Client: The target is a bacterial plasmid stabilization system protein.

Target sequence: MYQVIVLPKALKDLSNLDKSIAKRVTDKLMWLSDKIETINPLALKSNLSGFYKLKIGGYRALYDIDHIKKIIYVHKIGHRKEIYKY

Starting nanobody: QVQLQESGGGLVQAGGSLKLSCTASGLTFGILHMGWFRQIARKKREFVASIYTNGGLTNYLDSVKGRFIISRDDAKNTLYLQMNSLKPEDTAVYYCAAAVYTKYGGEEVARLYWGQGTQVTVSS

Folding the sequences together gives this model.
């Protein structure tokens, strides 16, 4: 099972979400922790930036994977229309 | 080191009840979020219920809504799942999960932990 770490930026993003959405996002991150061992990490979609996207309704969590340490790092959480804006 | 330990599983007849517990130990900081997942034999693990750190904000799998009640006691760092009106379809290994505040590289993060699981068997 891969560990999931919500990095400082993503943790701040999560704290700024409506509580019901933050709950759904966190539930989905727990699911990802379990699912990644089942589906092999290489089967997840990747984009040109080397990150993956986790869909939670209209929201996204952007993450990457350290396959040696078996860690998923969550970098950003936000609405799909805003997630690529800094 | 953070550890989650489930208890309260067992064998029960259909229509019966069980109460699961999950105690978190080794915490330095608080718990952001806790939940229950279950794995039915040879199937993927599925979400059952969750409760946010402030209490009262809960989420349930549709098939258990009205039958299962999630709660937590923050003074004991313990999560509960009261399972009523149990059905054979509820037979699974039940896992506790928690998002816990901790440090990584000197910065505040949240890290997800899983328990070992407890077996619940519902006979017809």
């Amino acid at each position: 099972m891969y560990q999931v770490i919500v990095l400082p930026k993503a943790l701040k993003d999560l704290s700024n979400l409506d509580k019901s959405i933050a709950k759904r996002v966190t539930d989905k991150l727990m699911w990802l922790s379990d699912k990644i061992e089942t589906i092999n990490p290489l089967a997840l979609k990747s984009n040109l930036s080397g990150f993956y996207k986790l869909k939670i309704g209209g929201y996204r969590a952007l993450y990457d994977i350290d396959h040696i340490k078996k860690i998923i790092y969550v970098h950003k959480i936000g609405h799909r229309k805003e997630i690529y804006k800094y | 080191q953070v550890q989650l330990q489930e208890s309260g599983g067992g064998l029960v007849q259909a229509g019966g009840s069980l109460k699961l517990s999950c105690t978190a130990s080794g915490l330095t900081f608080g718990i952001l979020h806790m939940g229950w997942f279950r794995q039915i034999a040879r199937k993927k693990r599925e979400f059952v219920a969750s409760i946010y750190t402030n209490g009262g904000l809960t989420n349930y799998l549709d098939s258990v809504k009205g039958r299962f009640i999630i709660s937590r006691d923050d003074a004991k760092n313990t999560l509960y799942l009261q399972m009523n009106s149990l059905k054979p379809e509820d037979t699974a290994v039940y896992y506790c999960a928690a998002a816990v505040y901790t440090k990584y590289g000197g910065e505040e993060v949240a890290r997800l932990y899983w328990g070992q699981g407890t077996q619940v068997t519902v006979s017809s």

Consultant: The structures are computed rather than measured, so every effect on binding is a prediction.

Client: Numbering sequentially along each chain, what do the nanobody mutations N54E in CDR2 and E108K in CDR3 do?

Consultant: Predicted affinity rises, and this design becomes the parent. Asn54 only grazes target Lys19, whereas the negatively charged Glu54 forms a salt bridge with it. Lys108 sits more loosely against target Leu11 than Glu108 does. The new charge pair is a plausible cause, though the mutations arrive together.

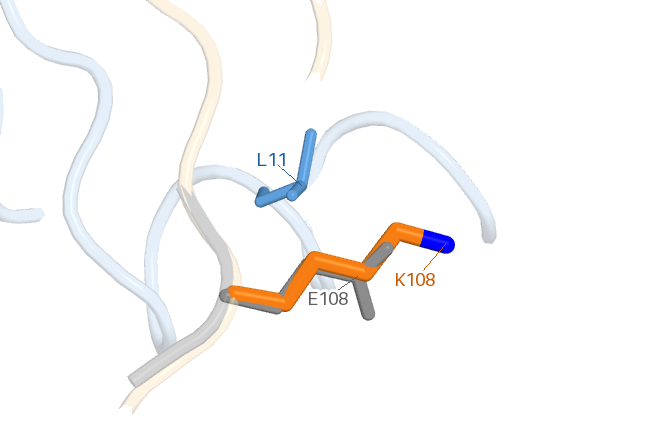
E108K beside target Leu11, with the old side chain gray, the new one orange and the target blue. In every panel, a dashed line is a polar contact in that particular model; the text counts only contacts that most of the models share.

Client: What about A98W with V109Y, both in CDR3?

Consultant: The pair is predicted to be harmless, with no gain, so the parent stays. Trp98, like alanine, hardly reaches target Met30, and Tyr109 covers the same target residues as valine: Ile5, Leu7 and Pro8. Elsewhere, binder Lys108 settles against target Leu11, while binder Tyr104 loses its hydrogen bond to target Tyr73.

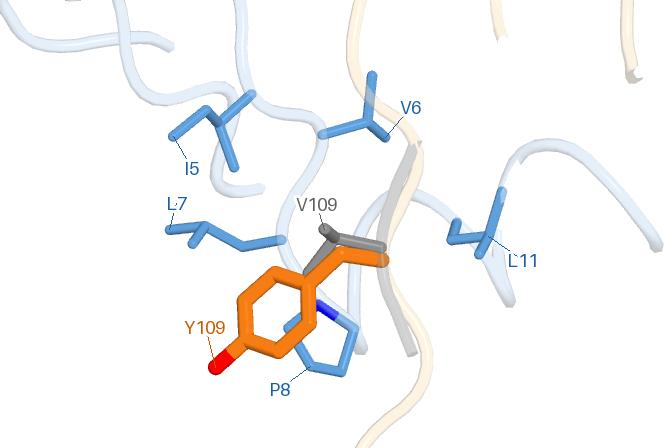
V109Y with target Ile5, Val6, Leu7, Pro8 and Leu11.

Client: And A99M with A110F, in the same loop?

Consultant: The modelled interface deteriorates, so neither is kept. Ala110 touches target Val6 and shares a backbone hydrogen bond with it. Phe110 retains both and reaches target Leu11 and Leu14, while Met99 makes only glancing contacts. However, binder Leu112 loses touch with target Leu29, suggesting that added bulk disturbs neighboring packing.

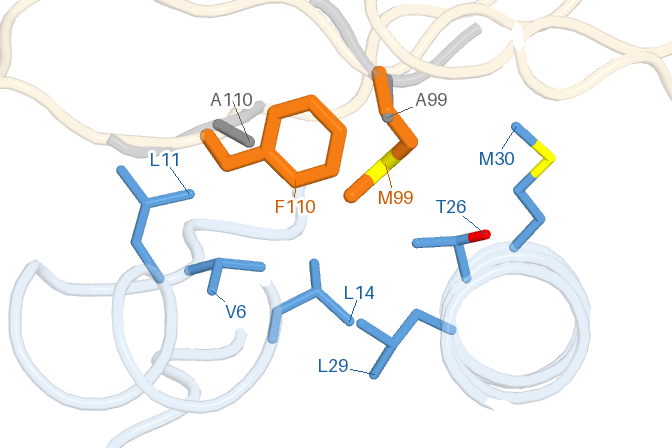
A110F and A99M among target Val6, Leu11, Leu14, Leu29 and Met30.

Client: How does V109Y fare alongside A110L?

Consultant: This design is more likely to bind, by the model, and is the new parent. Leu110 keeps the backbone bond to target Val6 and extends to target Leu11, a natural partner for a greasy side chain. Tyr109 retains valine's contacts, while binder Tyr104 lets go of target Ile5 and Tyr73. Since V109Y brings no gain in its earlier pairing, leucine may matter more, but neither mutation is isolated.

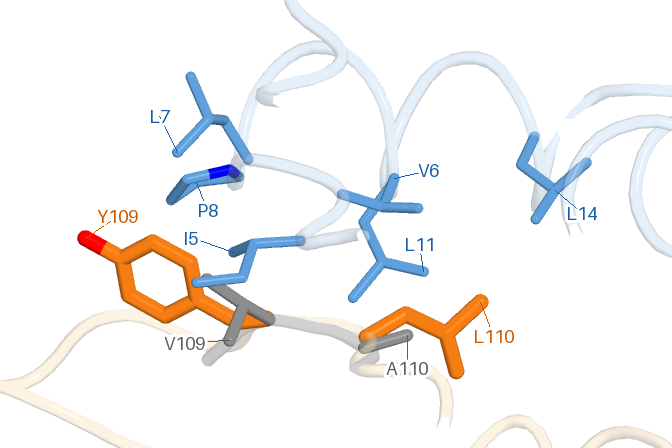
V109Y and A110L with target Ile5 through Pro8, Leu11 and Leu14.

Client: What happens with L112Y, further along CDR3?

Consultant: Predicted affinity falls, and leucine stays. Leu112 bonds to the backbone of target Val4 and nestles among target Val4, Leu29 and Met30. Tyrosine preserves all this and adds a hydrogen bond to the backbone of target Thr26. The contacts don't readily explain the decline; perhaps this hydrophobic spot accommodates a rigid, polar-tipped ring poorly.

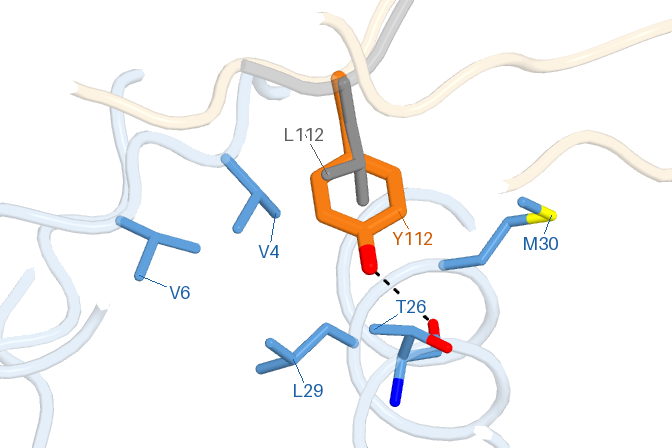
L112Y amid target Val4, Thr26, Leu29 and Met30.

Client: And tyrosine two positions earlier, L110Y?

Consultant: Predicted affinity is much lower, so it is dropped. Tyr110 has leucine's contacts with target Val6 and Leu11, but binder Leu112 again separates from target Leu29. Because this mutation stands alone, it strengthens the inference that a ring at 110 crowds its neighbors.

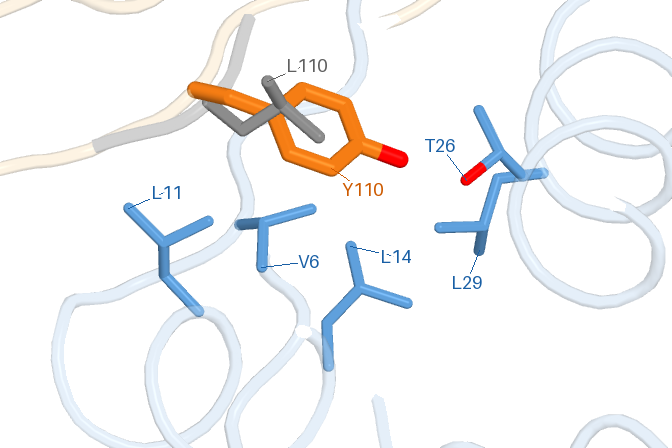
L110Y near target Val6, Leu11, Leu14 and Leu29.

Client: What does A97L do at the base of CDR3?

Consultant: Predicted affinity is essentially unchanged, and the parent stands. Both side chains rest against target Met30. Binder Trp114 loses that methionine while gaining target Asp34, so the larger residue seems mainly to redistribute contacts.

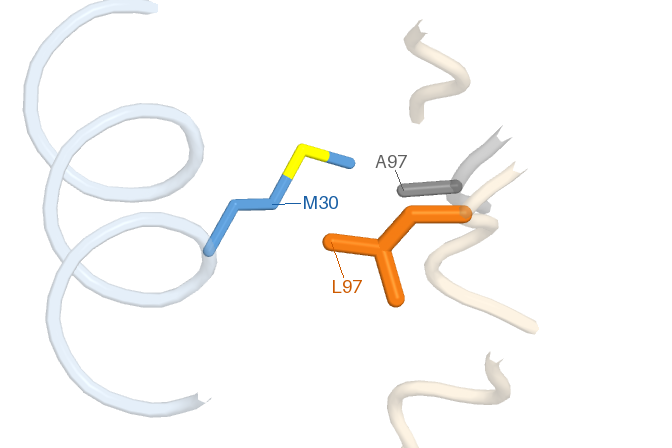
A97L next to target Met30.

Client: How about Y109L with L110W?

Consultant: Together they are predicted to be very harmful, and both are discarded. Leu109 meets the same target residues as tyrosine. Trp110 reaches beyond target Val6 and Leu11 to Leu14, Thr26 and Leu29, but binder Leu112 loses target Leu29 and binder Trp114 loses target Met30. Tryptophan probably gains its contacts at its neighbors' expense.

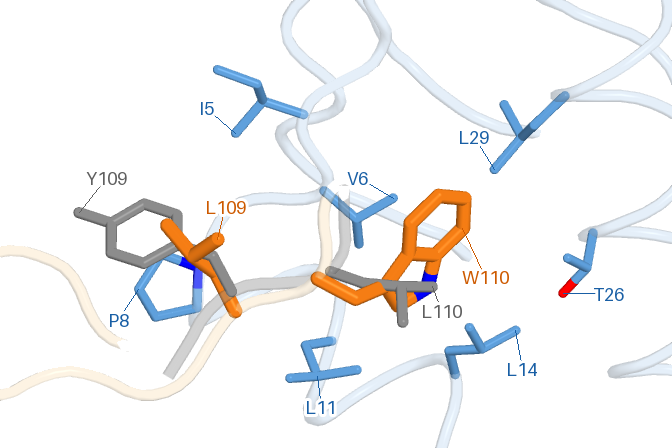
L110W and Y109L with target Ile5, Val6, Pro8, Leu11, Leu14, Thr26 and Leu29.

Client: What if K108E restores the original glutamate?

Consultant: The design is about as likely to bind, by the model, so Lys108 remains. Either residue leans on target Leu11, presumably through its carbon stem, and charge seems unimportant here. That points toward N54E as the source of the first gain, although the surrounding loop has since changed.

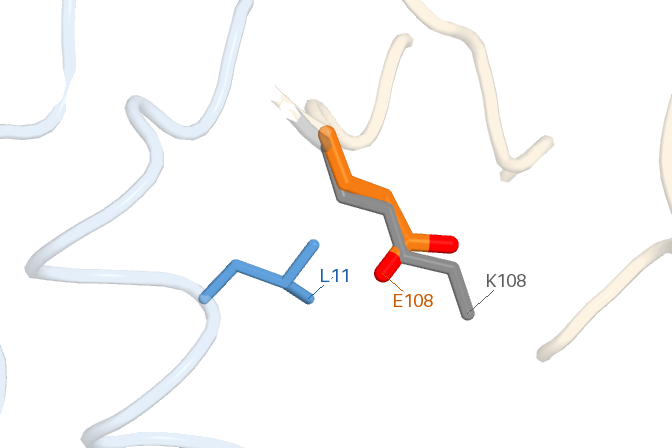
K108E beside target Leu11.

Client: Moving to CDR1, what about H33Q?

Consultant: Predicted affinity holds steady, and the parent keeps histidine. His33 touches target Lys23, Thr26 and Met30 and hydrogen-bonds to target Asp27. Glutamine keeps that bond and adds one to the backbone of target Lys23, but gives up the methionine contact. The changes may cancel.

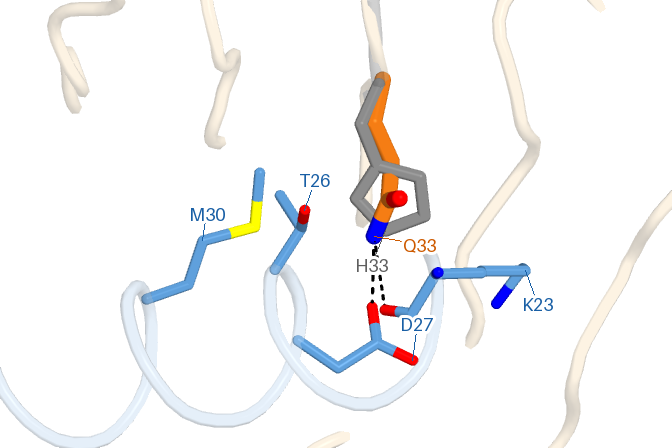
H33Q with target Lys23, Thr26, Asp27 and Met30.

Client: And S50G in CDR2 with R111K in CDR3?

Consultant: That design is less likely to bind, by the model, and is set aside. Glycine lacks the hydroxyl through which Ser50 bonds to target Asp27. Lys111 still lies against target Ile5 but loses arginine's hydrogen bond to target Gln3. Either missing bond could be responsible.

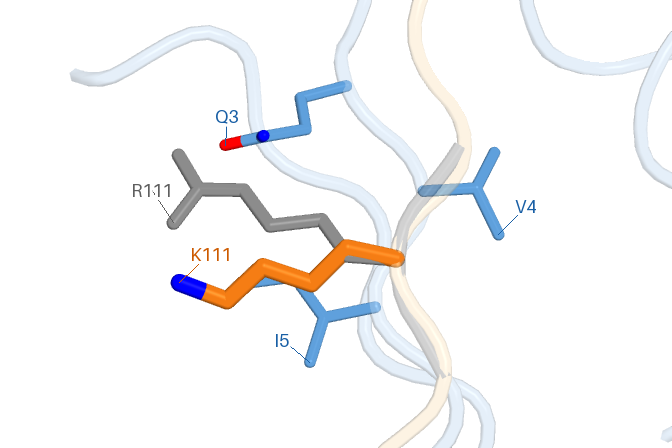
R111K alongside target Gln3, Val4 and Ile5.

Client: What does H33N give?

Consultant: The modelled interface improves, making this the parent. Asn33 gives up histidine's contact with target Lys23, but hydrogen-bonds to both Thr26 and Asp27 on that helix and still touches target Met30. Asparagine is one carbon shorter than glutamine, which seems to place its amide better between the two polar partners.

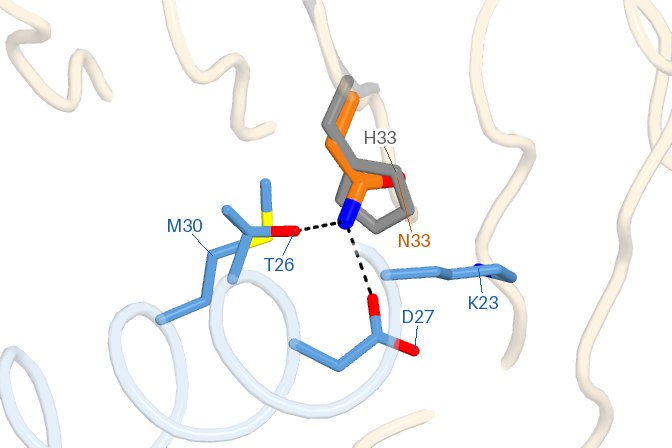
H33N with target Lys23, Thr26, Asp27 and Met30.

Client: How does S50E fare?

Consultant: Predicted affinity falls sharply, so serine stays. In the parent, Ser50 hydrogen-bonds to target Lys23 and Asp27. The variant cannot be placed reliably on the target, leaving its contacts unknown. A longer, negative side chain beside that aspartate could cause both crowding and repulsion.

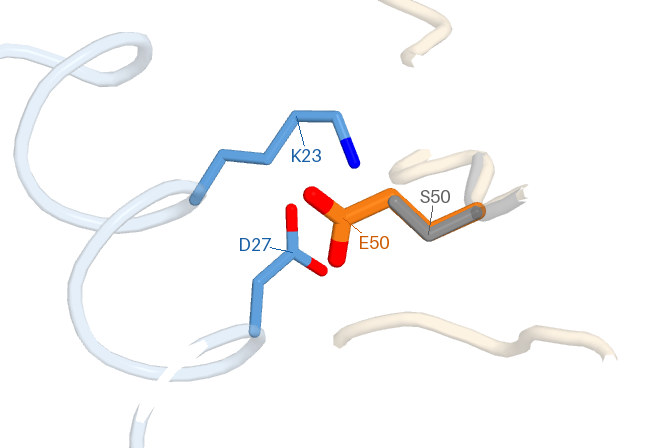
S50E laid onto the parent's pose, with target Lys23 and Asp27.

Client: Back in CDR3, what about E107P with L110M?

Consultant: The combination is predicted to be harmful and isn't carried forward. Proline touches target Pro8, as glutamate does. Met110 keeps leucine's contacts and adds target Leu14. No lost contact explains the result; proline's constraint on the loop or methionine's flexibility might carry a cost.

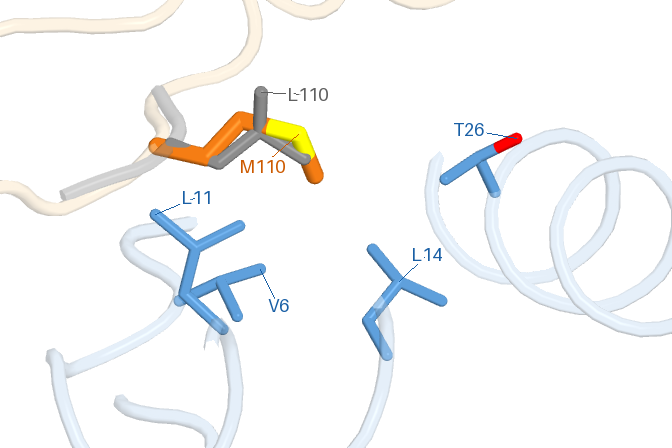
L110M among target Val6, Leu11, Leu14 and Thr26.

Client: And Y52F in CDR2?

Consultant: The modelled interface is about as good as before, so the parent is retained. Both rings lie against target Lys19, Ala22 and Lys23, suggesting that the ring does the work and the hydroxyl adds little.

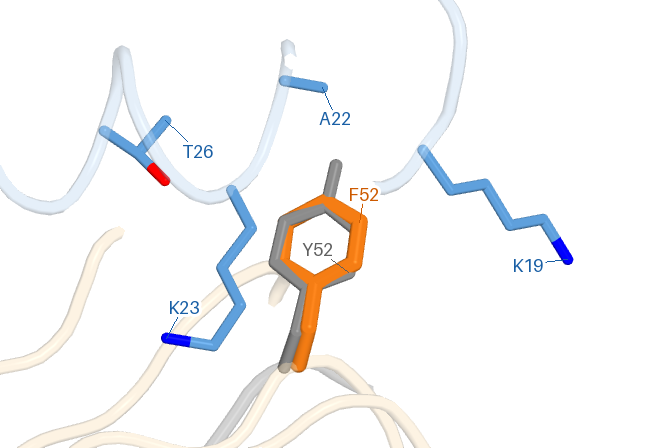
Y52F with target Lys19, Ala22, Lys23 and Thr26.

Client: What about K108T with L112A in CDR3?

Consultant: The modelled interface deteriorates severely, and neither is adopted. Thr108 still meets target Leu11. Ala112 keeps its backbone bond but loses leucine's side-chain contacts with target Val4, Leu29 and Met30. Binder Asn33 and Ala97 also lose target Met30, and the Asn33 bond to target Thr26 disappears. An unfilled hydrophobic space at 112 is the likeliest cause, though the mutations are paired.

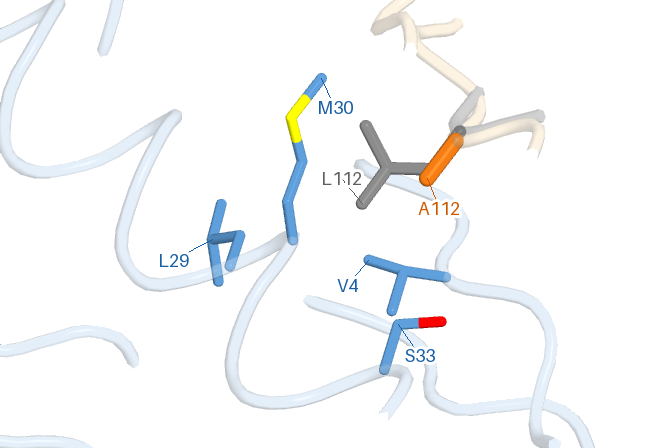
L112A with target Val4, Leu29, Met30 and Ser33.

Client: Which design is best overall?

Consultant: The one carrying H33N, N54E, E108K, V109Y and A110L. Its predicted affinity is far higher than the starting nanobody's, and its interface is modelled with confidence.

Final sequence: QVQLQESGGGLVQAGGSLKLSCTASGLTFGILNMGWFRQIARKKREFVASIYTEGGLTNYLDSVKGRFIISRDDAKNTLYLQMNSLKPEDTAVYYCAAAVYTKYGGEKYLRLYWGQGTQVTVSS

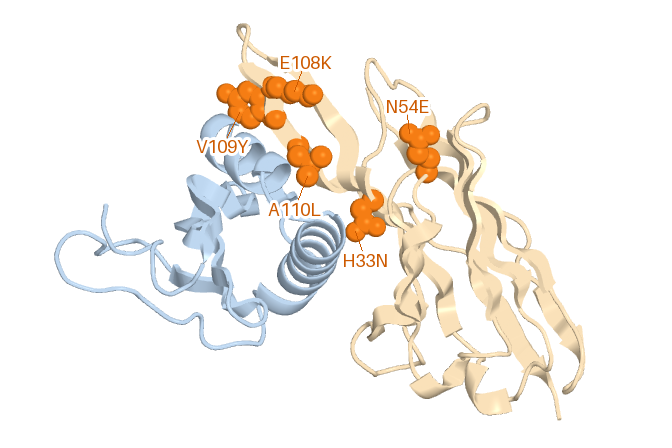
The whole final complex, with the target pale blue, the binder pale orange and side chains that differ from the start as orange spheres.

Client: So what does this target want from a binder?

Consultant: The predictions favor a CDR3 that pairs with the target's strand, with backbone bonds from binder 110 and 112 to target Val6 and Val4. Leucine suits both positions, reaching target Leu11 from 110 and target Leu29 and Met30 from 112. Alongside them, binder Tyr109 covers target Ile5, Leu7 and Pro8, and binder Arg111 bonds to target Gln3.

Along the target helix, they favor short polar side chains, binder Asn33 and Ser50, around target Asp27, with either ring at binder 52. The framework contributes too: Phe37 and Trp114 contact target Met30, and Arg45 forms a salt bridge with target Asp34. Binder Glu54 is retained, but its early salt bridge is not among the final contacts, so its role is uncertain.

Charge at binder 108 appears to matter little. The predictions disfavor aromatic residues at 110, tyrosine and probably alanine at 112, and glutamate at 50. Extra contacts alone do not ensure higher predicted affinity, especially when a larger side chain costs its neighbors theirs.